Biochemist: The target is a SirB1 N-terminal domain-containing protein from the Klebsiella/Raoultella group: MRSLADFEFNKAPLCDGMVLISELIRDDFPTGYVQDELERLLSLAQEEIATSWDQERQLERLLELFYHEWGFRDSHGVYRLSDALWIDKVLINRQGSAASLGAIVLWIAQRMSLRWCR

The starting binder is a nanobody, numbered sequentially along its chain: QVQLQESGGGLVQPGGSLRLSCTASESISSLVSIGWYRQISGKERELVARIAGRSDYTDYSDSVKGRFTITRDNTKNTVYLQMNSLKRGDTAVYYCNAMLQTRRYQYEIWGQGTQVTVSS

The two are predicted to dock like this:
């Protein structure tokens, strides 16, 4: 397991940093579940998005998959705002804050070698 | 199409226990997740507990942590909600909910609901 001392915050995706901090703060953080689910979402994106498409088309399709077809959305009526920030809860509930949703999309986009402009 | 059959609701005294069951018409391991929401009269539907389809990861609302336990039996395609130390505030209609992912689409399926009433 990656330690905080080994993590290079300025070079790694935001989602990886959120996972490491979550592991430090929460004893019950389900790192394996989060990693498996992120890899599964990446695989789904790779099946739907051809590397031969130009970068803009690939990114547009990823955003359509994530927000419209996979059902990730901004939290409405979520009982606790902290739930919207925890990556594990965002993944199982498909709801989160702009920051946590963006971190997941960015994680996928970076593994697909897509340029991300926020 | 996946269908959900709920059972196990009823009337119970404060401090008592109930066990809800929800049986899916397809394998639970093919679901993203399955679990329970509830609707307390006059309020919006809220998450109670949810378990991932392919792992043992569970998520509970704070109001039920330590009192409720969600488990699944893949051989019966059934998820259970063990509700202990019930309080009057737990009175609600409890709905089974499954979240599914095809190659392209995510969608949710809901059960019909089962009434749980906590009353002395």
């Amino acid at each position: 397991m990656r330690s905080l001392a080994d993590f290079e915050f300025n070079k790694a995706p935001l989602c990886d940093g959120m996972v490491l901090i979550s592991e430090l703060i929460r004893d019950d953080f389900p790192t394996g579940y989060v990693q498996d689910e992120l890899e599964r979402l990446l695989s789904l994106a790779q099946e739907e998005i051809a590397t031969s498409w130009d970068q803009e088309r690939q990114l547009e399709r990823l955003l359509e998959l994530f927000y419209h077809e996979w059902g990730f959305r901004d939290s409405h009526g979520v009982y606790r705002l902290s739930d919207a920030l925890w990556i594990d809860k965002v993944l199982i509930n498909r709801q989160g804050s702009a920051a946590s949703l963006g971190a997941i999309v960015l994680w996928i986009a970076q593994r697909m070698s897509l340029r991300w402009c926020r | 199409q996946v269908q959900l059959q709920e059972s196990g609701g009823g009337l119970v005294q404060p401090g008592g226990s109930l066990r809800l069951s929800c049986t899916a018409s397809e394998s639970i391991s093919s679901l993203v997740s399955i679990g329970w929401y509830r609707q307390i009269s006059g309020k919006e539907r809220e998450l109670v507990a949810r378990i991932a389809g392919r792992s043992d990861y569970t998520d509970y609302s704070d109001s039920v942590k330590g009192r409720f336990t969600i488990t699944r039996d893949n051989t019966k395609n059934t998820v259970y909600l063990q509700m202990n130390s019930l309080k009057r505030g737990d009175t609600a209609v409890y709905y089974c909910n499954a979240m599914l992912q095809t190659r392209r689409y995510q969608y949710e399926i809901w059960g019909q609901g089962t009434q749980v009433t906590v009353s002395s």

Where does it sit?

Structural biologist: Across helices bearing target Y33, E37, R40, E69 and D88 to N93, and loops bearing P30, W70 and R94. All structures and binding outcomes here are computed, with no experiment behind them.

Biochemist: Take S to A at position 55 in CDR2 and R to E at 103 in CDR3. S55 grazes target Y33; R103 grazes target L44, E47 and E48. Does this variant bind less effectively?

Structural biologist: Yes, less effectively by prediction, and no reliable pose emerges. Glutamate may be repelled by those acidic neighbours, though the alanine could also contribute.

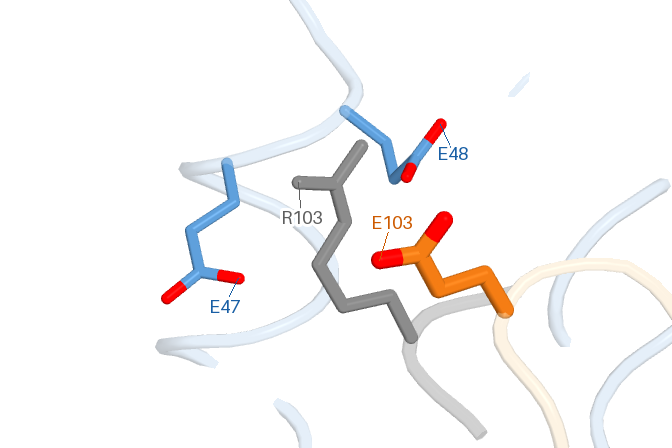
R to E at binder position 103 near target E47 and E48, with the old side chain gray, the new orange and target residues blue. The close-ups each come from a single predicted structure, whose polar contacts are dashed; only those that persist from model to model count as bonds in the text.

Biochemist: What are Y to N at 57 and Y to D at 105 likely to do? Y57 packs against target P30, Y33, D88 and I92 and hydrogen-bonds to D88; Y105 rests on target E69.

Structural biologist: Likely diminish binding sharply, leaving the pose uncertain. Two packing rings disappear, and aspartate would probably face an acid.

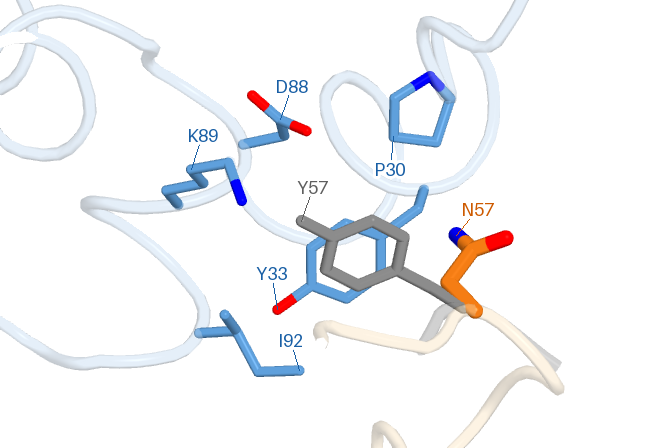
Y to N at 57, overlaid on the earlier pose, with target P30, Y33, D88 and I92.

Biochemist: Can I order V to R at 32, in CDR1, with Q to T at 106 without losing binding? V32 skims target E37, R40 and R94. Q106 touches target W70 and pairs backbones with E69.

Structural biologist: Yes, predicted binding improves, making this the running best. R32 forms a salt bridge with target E37, though close to positive R40 and R94. T106 keeps the old contacts and hydrogen-bonds to R94. Either mutation could be responsible.

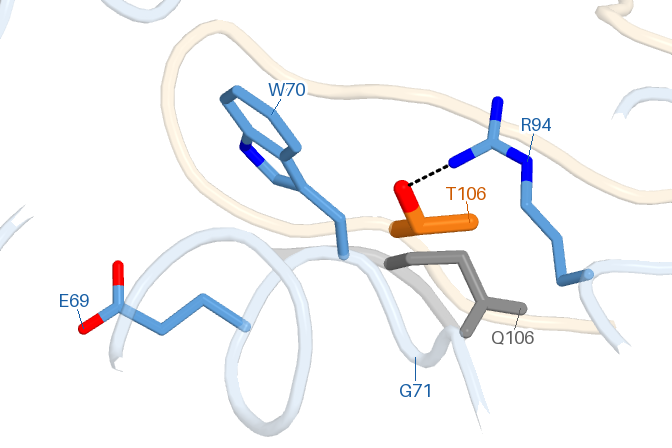
Q to T at 106, with target E69, W70 and R94.

Biochemist: Would T to S at 106 hurt, given threonine's contacts with target E69, W70 and R94?

Structural biologist: Yes, it's predicted to hurt. Serine keeps the backbone pairing and bonds to W70's backbone, but loses R94. Threonine's methyl may help aim its hydroxyl.

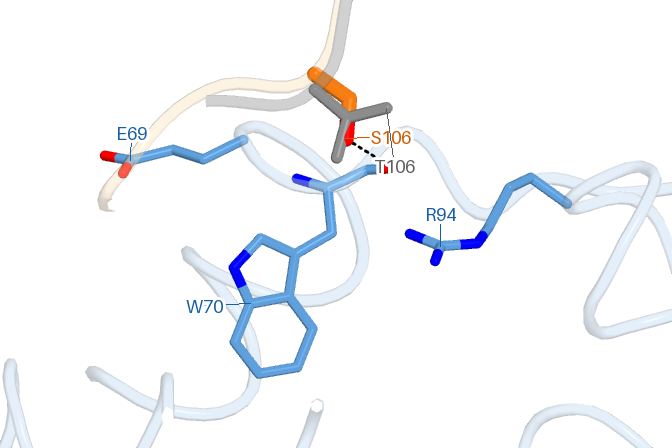
T to S at 106, with target E69, W70 and R94.

Biochemist: If we make S to T at 55, beside target Y33, and Y to W at 57, in the target's P30, Y33, D88 and I92 patch, do we lose affinity?

Structural biologist: Yes, predicted affinity falls steeply. With no dependable pose the cause is unclear, though both replacements add bulk.

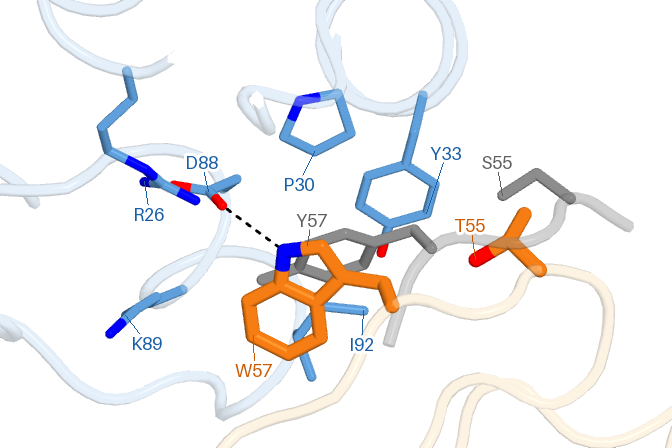
Y to W at 57 and S to T at 55, with target P30, Y33, D88 and I92.

Biochemist: Binder R32 pairs with target E37, close to R40 and R94. Does R to Q at 32 raise, lower or preserve binding?

Structural biologist: Raises it in the prediction, so this becomes the running best. Glutamine hydrogen-bonds to the backbone of target L91 and I92 and lies against R94. Those bonds, plus relief from charge repulsion, plausibly outweigh the lost salt bridge.

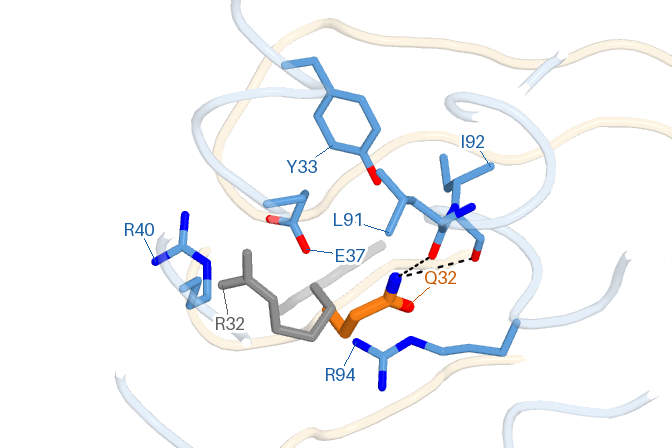
R to Q at 32, with target E37, R40, L91, I92 and R94.

Biochemist: R54 lies against target R40, and Y57 bonds to target D88 within its patch. Do R to T at 54 and Y to L at 57 weaken binding?

Structural biologist: Yes, predicted binding is far weaker. T54 makes no lasting contact, and L57 reaches only target P30 and Y33. Leucine probably cannot span the patch to D88 and I92.

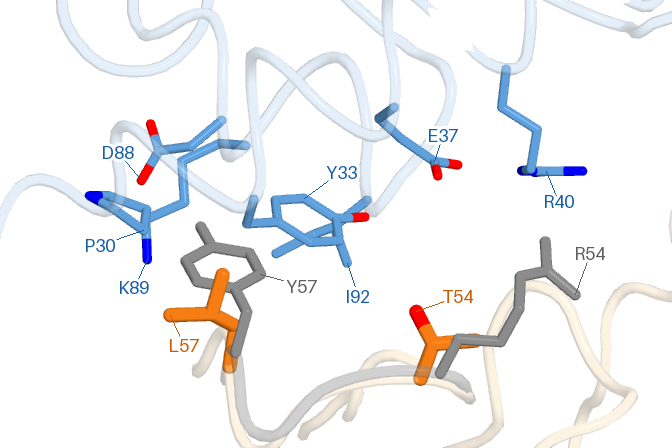
Y to L at 57 and R to T at 54, with target P30, Y33, R40, D88 and I92.

Biochemist: What should T to G at 106 with E to W at 108 do? T106 contacts target E69, W70 and R94; E108 only brushes target R73.

Structural biologist: Likely enhance binding, and both mutations join the running best. G106 retains just the backbone pairing with E69, while W108 packs against target N93 and R94. Binder R50 also gains a bond to target I92's backbone. A broad ring should suit arginine's flat, charged end, although this pair cannot apportion credit.

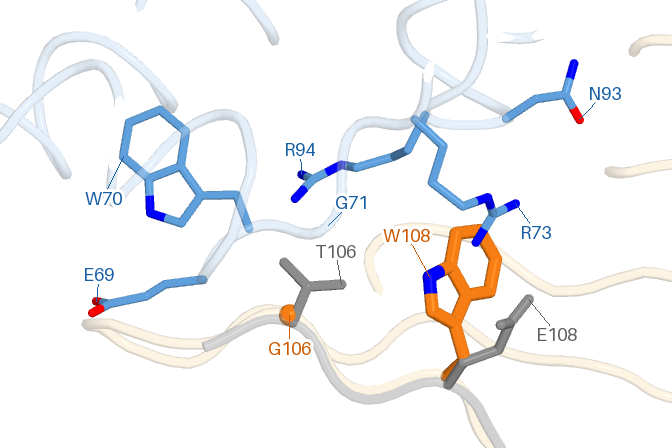
T to G at 106 and E to W at 108, with target E69, W70, N93 and R94.

Biochemist: Is it safe to order R to P at 54, next to target R40, with D to Y at 59? D59 salt-bridges target K89 and hydrogen-bonds to N93.

Structural biologist: No, binding likely drops a long way. P54 loses contact, and Y59 leans on target K89 and I92 without either polar interaction. Binder S33 also lets go of I92. Lost charge pairing or a proline-distorted loop could explain it.

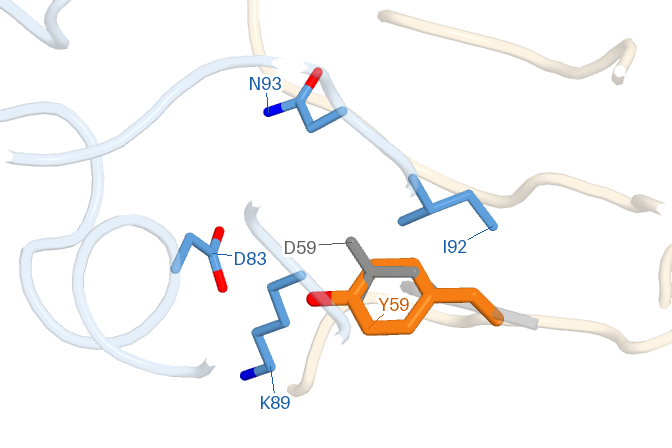
D to Y at 59, with target K89, I92 and N93.

Biochemist: Would S to R at 33 and R to Y at 54 hurt? Binder S33 touches target I92 and bonds to its backbone; R54 adjoins target R40.

Structural biologist: Yes, they're predicted to hurt badly. R33 keeps I92 and reaches target N93, while Y54 bonds to target E37 and R40. However, binder R50 loses its bond to I92, and D59 its bond to N93. The larger arginine may crowd these neighbours.

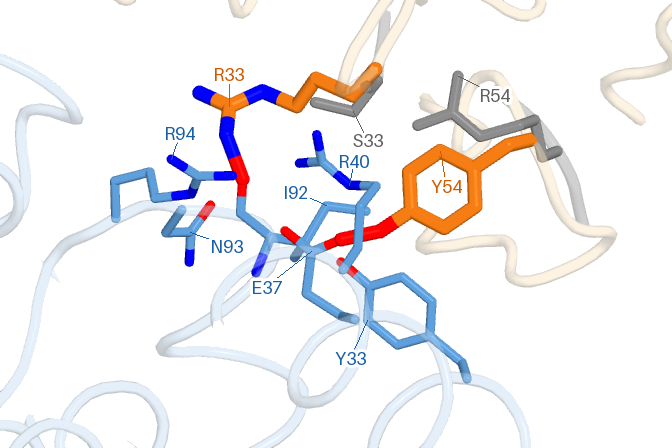
R to Y at 54 and S to R at 33, with target E37, R40, I92 and N93.

Biochemist: M99 rests on target R94, and G106 pairs with target E69's backbone. With M to L at 99 and G to T at 106, do we lose affinity?

Structural biologist: Yes, predicted affinity falls. L99 still touches R94 and T106 adds packing against target W70, but binder Q32 and S33 lose their bonds to the target backbone. Branched side chains may fit less well here.

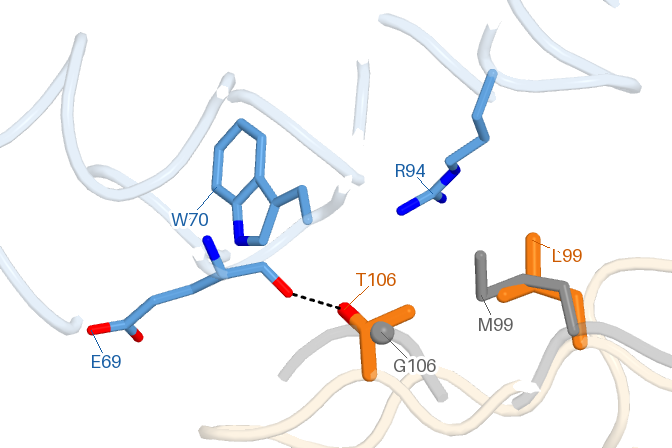
G to T at 106 and M to L at 99, with target E69, W70 and R94.

Biochemist: W108 covers target N93 and R94. Does W to Q at 108 raise, lower or preserve binding?

Structural biologist: Lowers it greatly, as modelled. Glutamine finds no stable contact, and binder S33 and R50 lose their bonds to target I92. This single mutation suggests the ring steadies the surrounding interface.

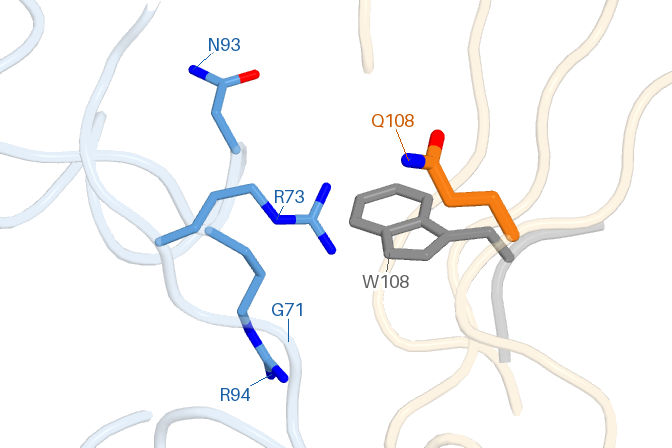
W to Q at 108, with target N93 and R94.

Biochemist: G106 offers only its backbone to target E69. Does G to S at 106 make the binder less effective?

Structural biologist: Yes, computed binding weakens. Serine adds bonds to the backbone of target E69 and W70, yet binder W108 leaves target N93, and S33 and R50 lose their I92 bonds. With tryptophan at 108, even a small side chain at 106 may disturb the fit.

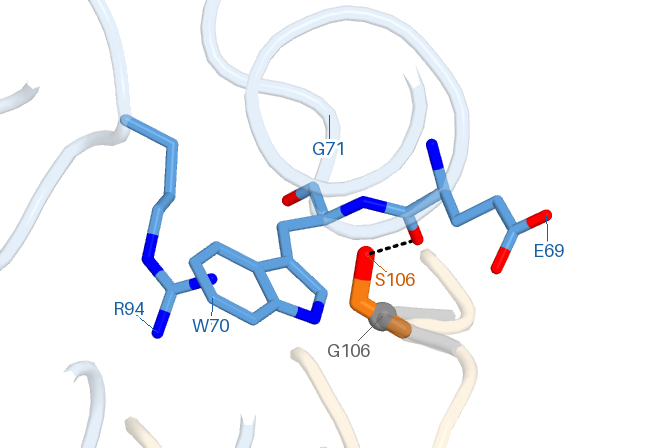
G to S at 106, with target E69, W70 and R94.

Biochemist: What about Y to W at 57 with Y to F at 105? Y57 fills its patch and bonds to target D88; Y105 touches target E69.

Structural biologist: They likely diminish binding. Both new rings keep their packing partners, but the D88 hydrogen bond disappears, and binder S33 stops packing against target I92. That points to Y57's hydroxyl, without isolating it.

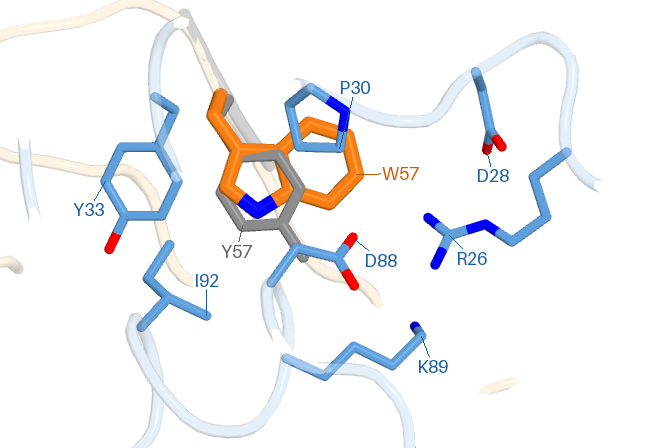
Y to W at 57, with target P30, Y33, D88 and I92.

Biochemist: Can I order Q to I at 32 and W to E at 108 without worry? Q32 bonds to target L91's backbone; W108 lies on target N93 and R94.

Structural biologist: No, expect a large drop in binding. The pose moves, with I32 against target R94 and E108 salt-bridging target R73. That bridge apparently cannot replace the ring and the hydrogen bond.

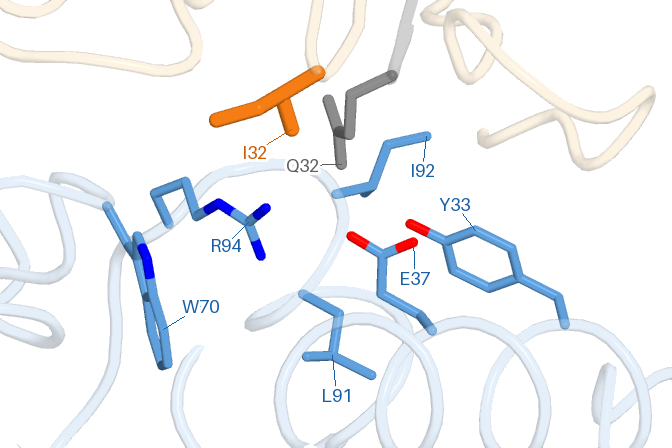
Q to I at 32, with target L91, I92 and R94.

Biochemist: Would Q to V at 32 and S to W at 55 hurt? Q32 holds target L91's backbone, while S55 hardly reaches target Y33.

Structural biologist: Yes, they're predicted to hurt. W55 gains contacts with target G32, Y33 and D36, but V32 makes little contact, and binder S33 and R50 lose their bonds to target I92. The gains at the edge seem not to cover those losses.

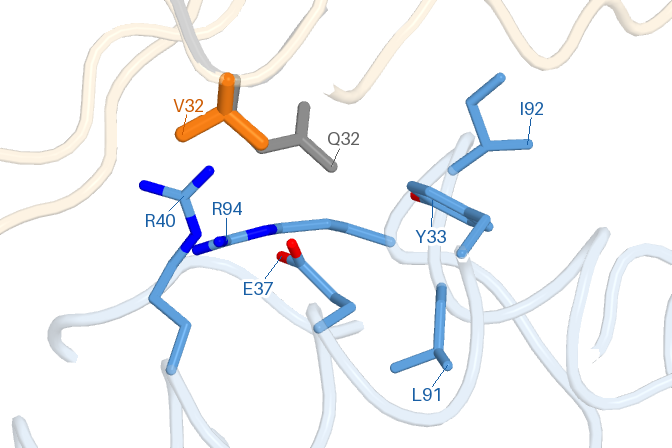
Q to V at 32, with target E37, R40, L91 and R94.

Biochemist: If we make Q to I at 32 and G to T at 106, where the old residues bond to the backbone of target L91 and E69 respectively, do we lose affinity?

Structural biologist: Yes, predicted affinity falls substantially. T106 keeps E69 and bonds to target W70 and R94, but I32 scarcely engages, and the S33 and R50 bonds to target I92 vanish. Isoleucine cannot donate glutamine's hydrogen bond, and threonine may compound the loss.

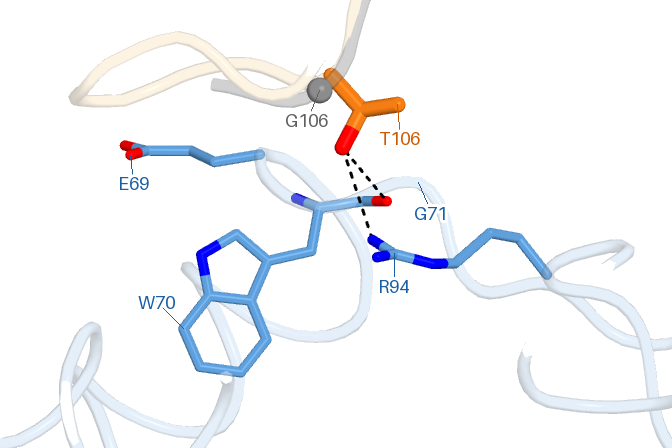
G to T at 106, with target E69, W70 and R94.

Biochemist: Which design comes out best overall?

Structural biologist: The one carrying Q32, G106 and W108, with a confidently modelled interface and far better predicted binding than the start: QVQLQESGGGLVQPGGSLRLSCTASESISSLQSIGWYRQISGKERELVARIAGRSDYTDYSDSVKGRFTITRDNTKNTVYLQMNSLKRGDTAVYYCNAMLQTRRYGYWIWGQGTQVTVSS

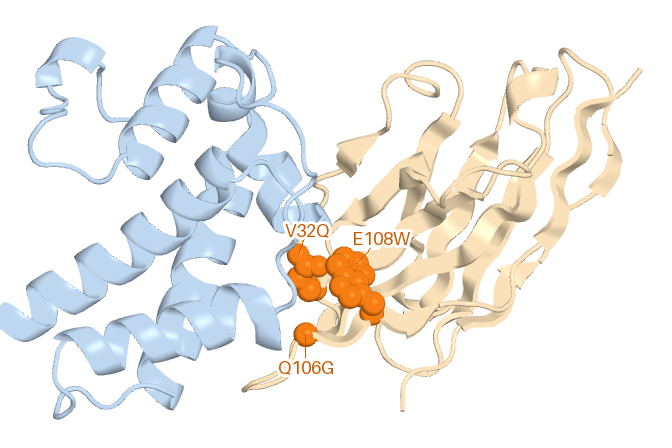
The final complex, target pale blue and binder pale orange, with side chains that differ from the start as orange spheres.

Biochemist: So what does this target want?

Structural biologist: The predictions favor a binder that grips the target's L91 to R94 stretch. That means neutral, hydrogen-bonding glutamine at binder position 32, S33 and R50 bonding to I92's backbone, and tryptophan at 108 over N93 and R94. Alongside that tryptophan, glycine suits 106, pairing backbones with target E69.

They also favor keeping binder Y57 for packing and its bond to target D88, D59 opposite target K89, and R103 near target E47, though these were only changed in paired mutations. Avoid arginine or aliphatic residues at 32, polar replacements for the ring at 108, and new local contacts that come at the expense of the bonds to target L91 and I92.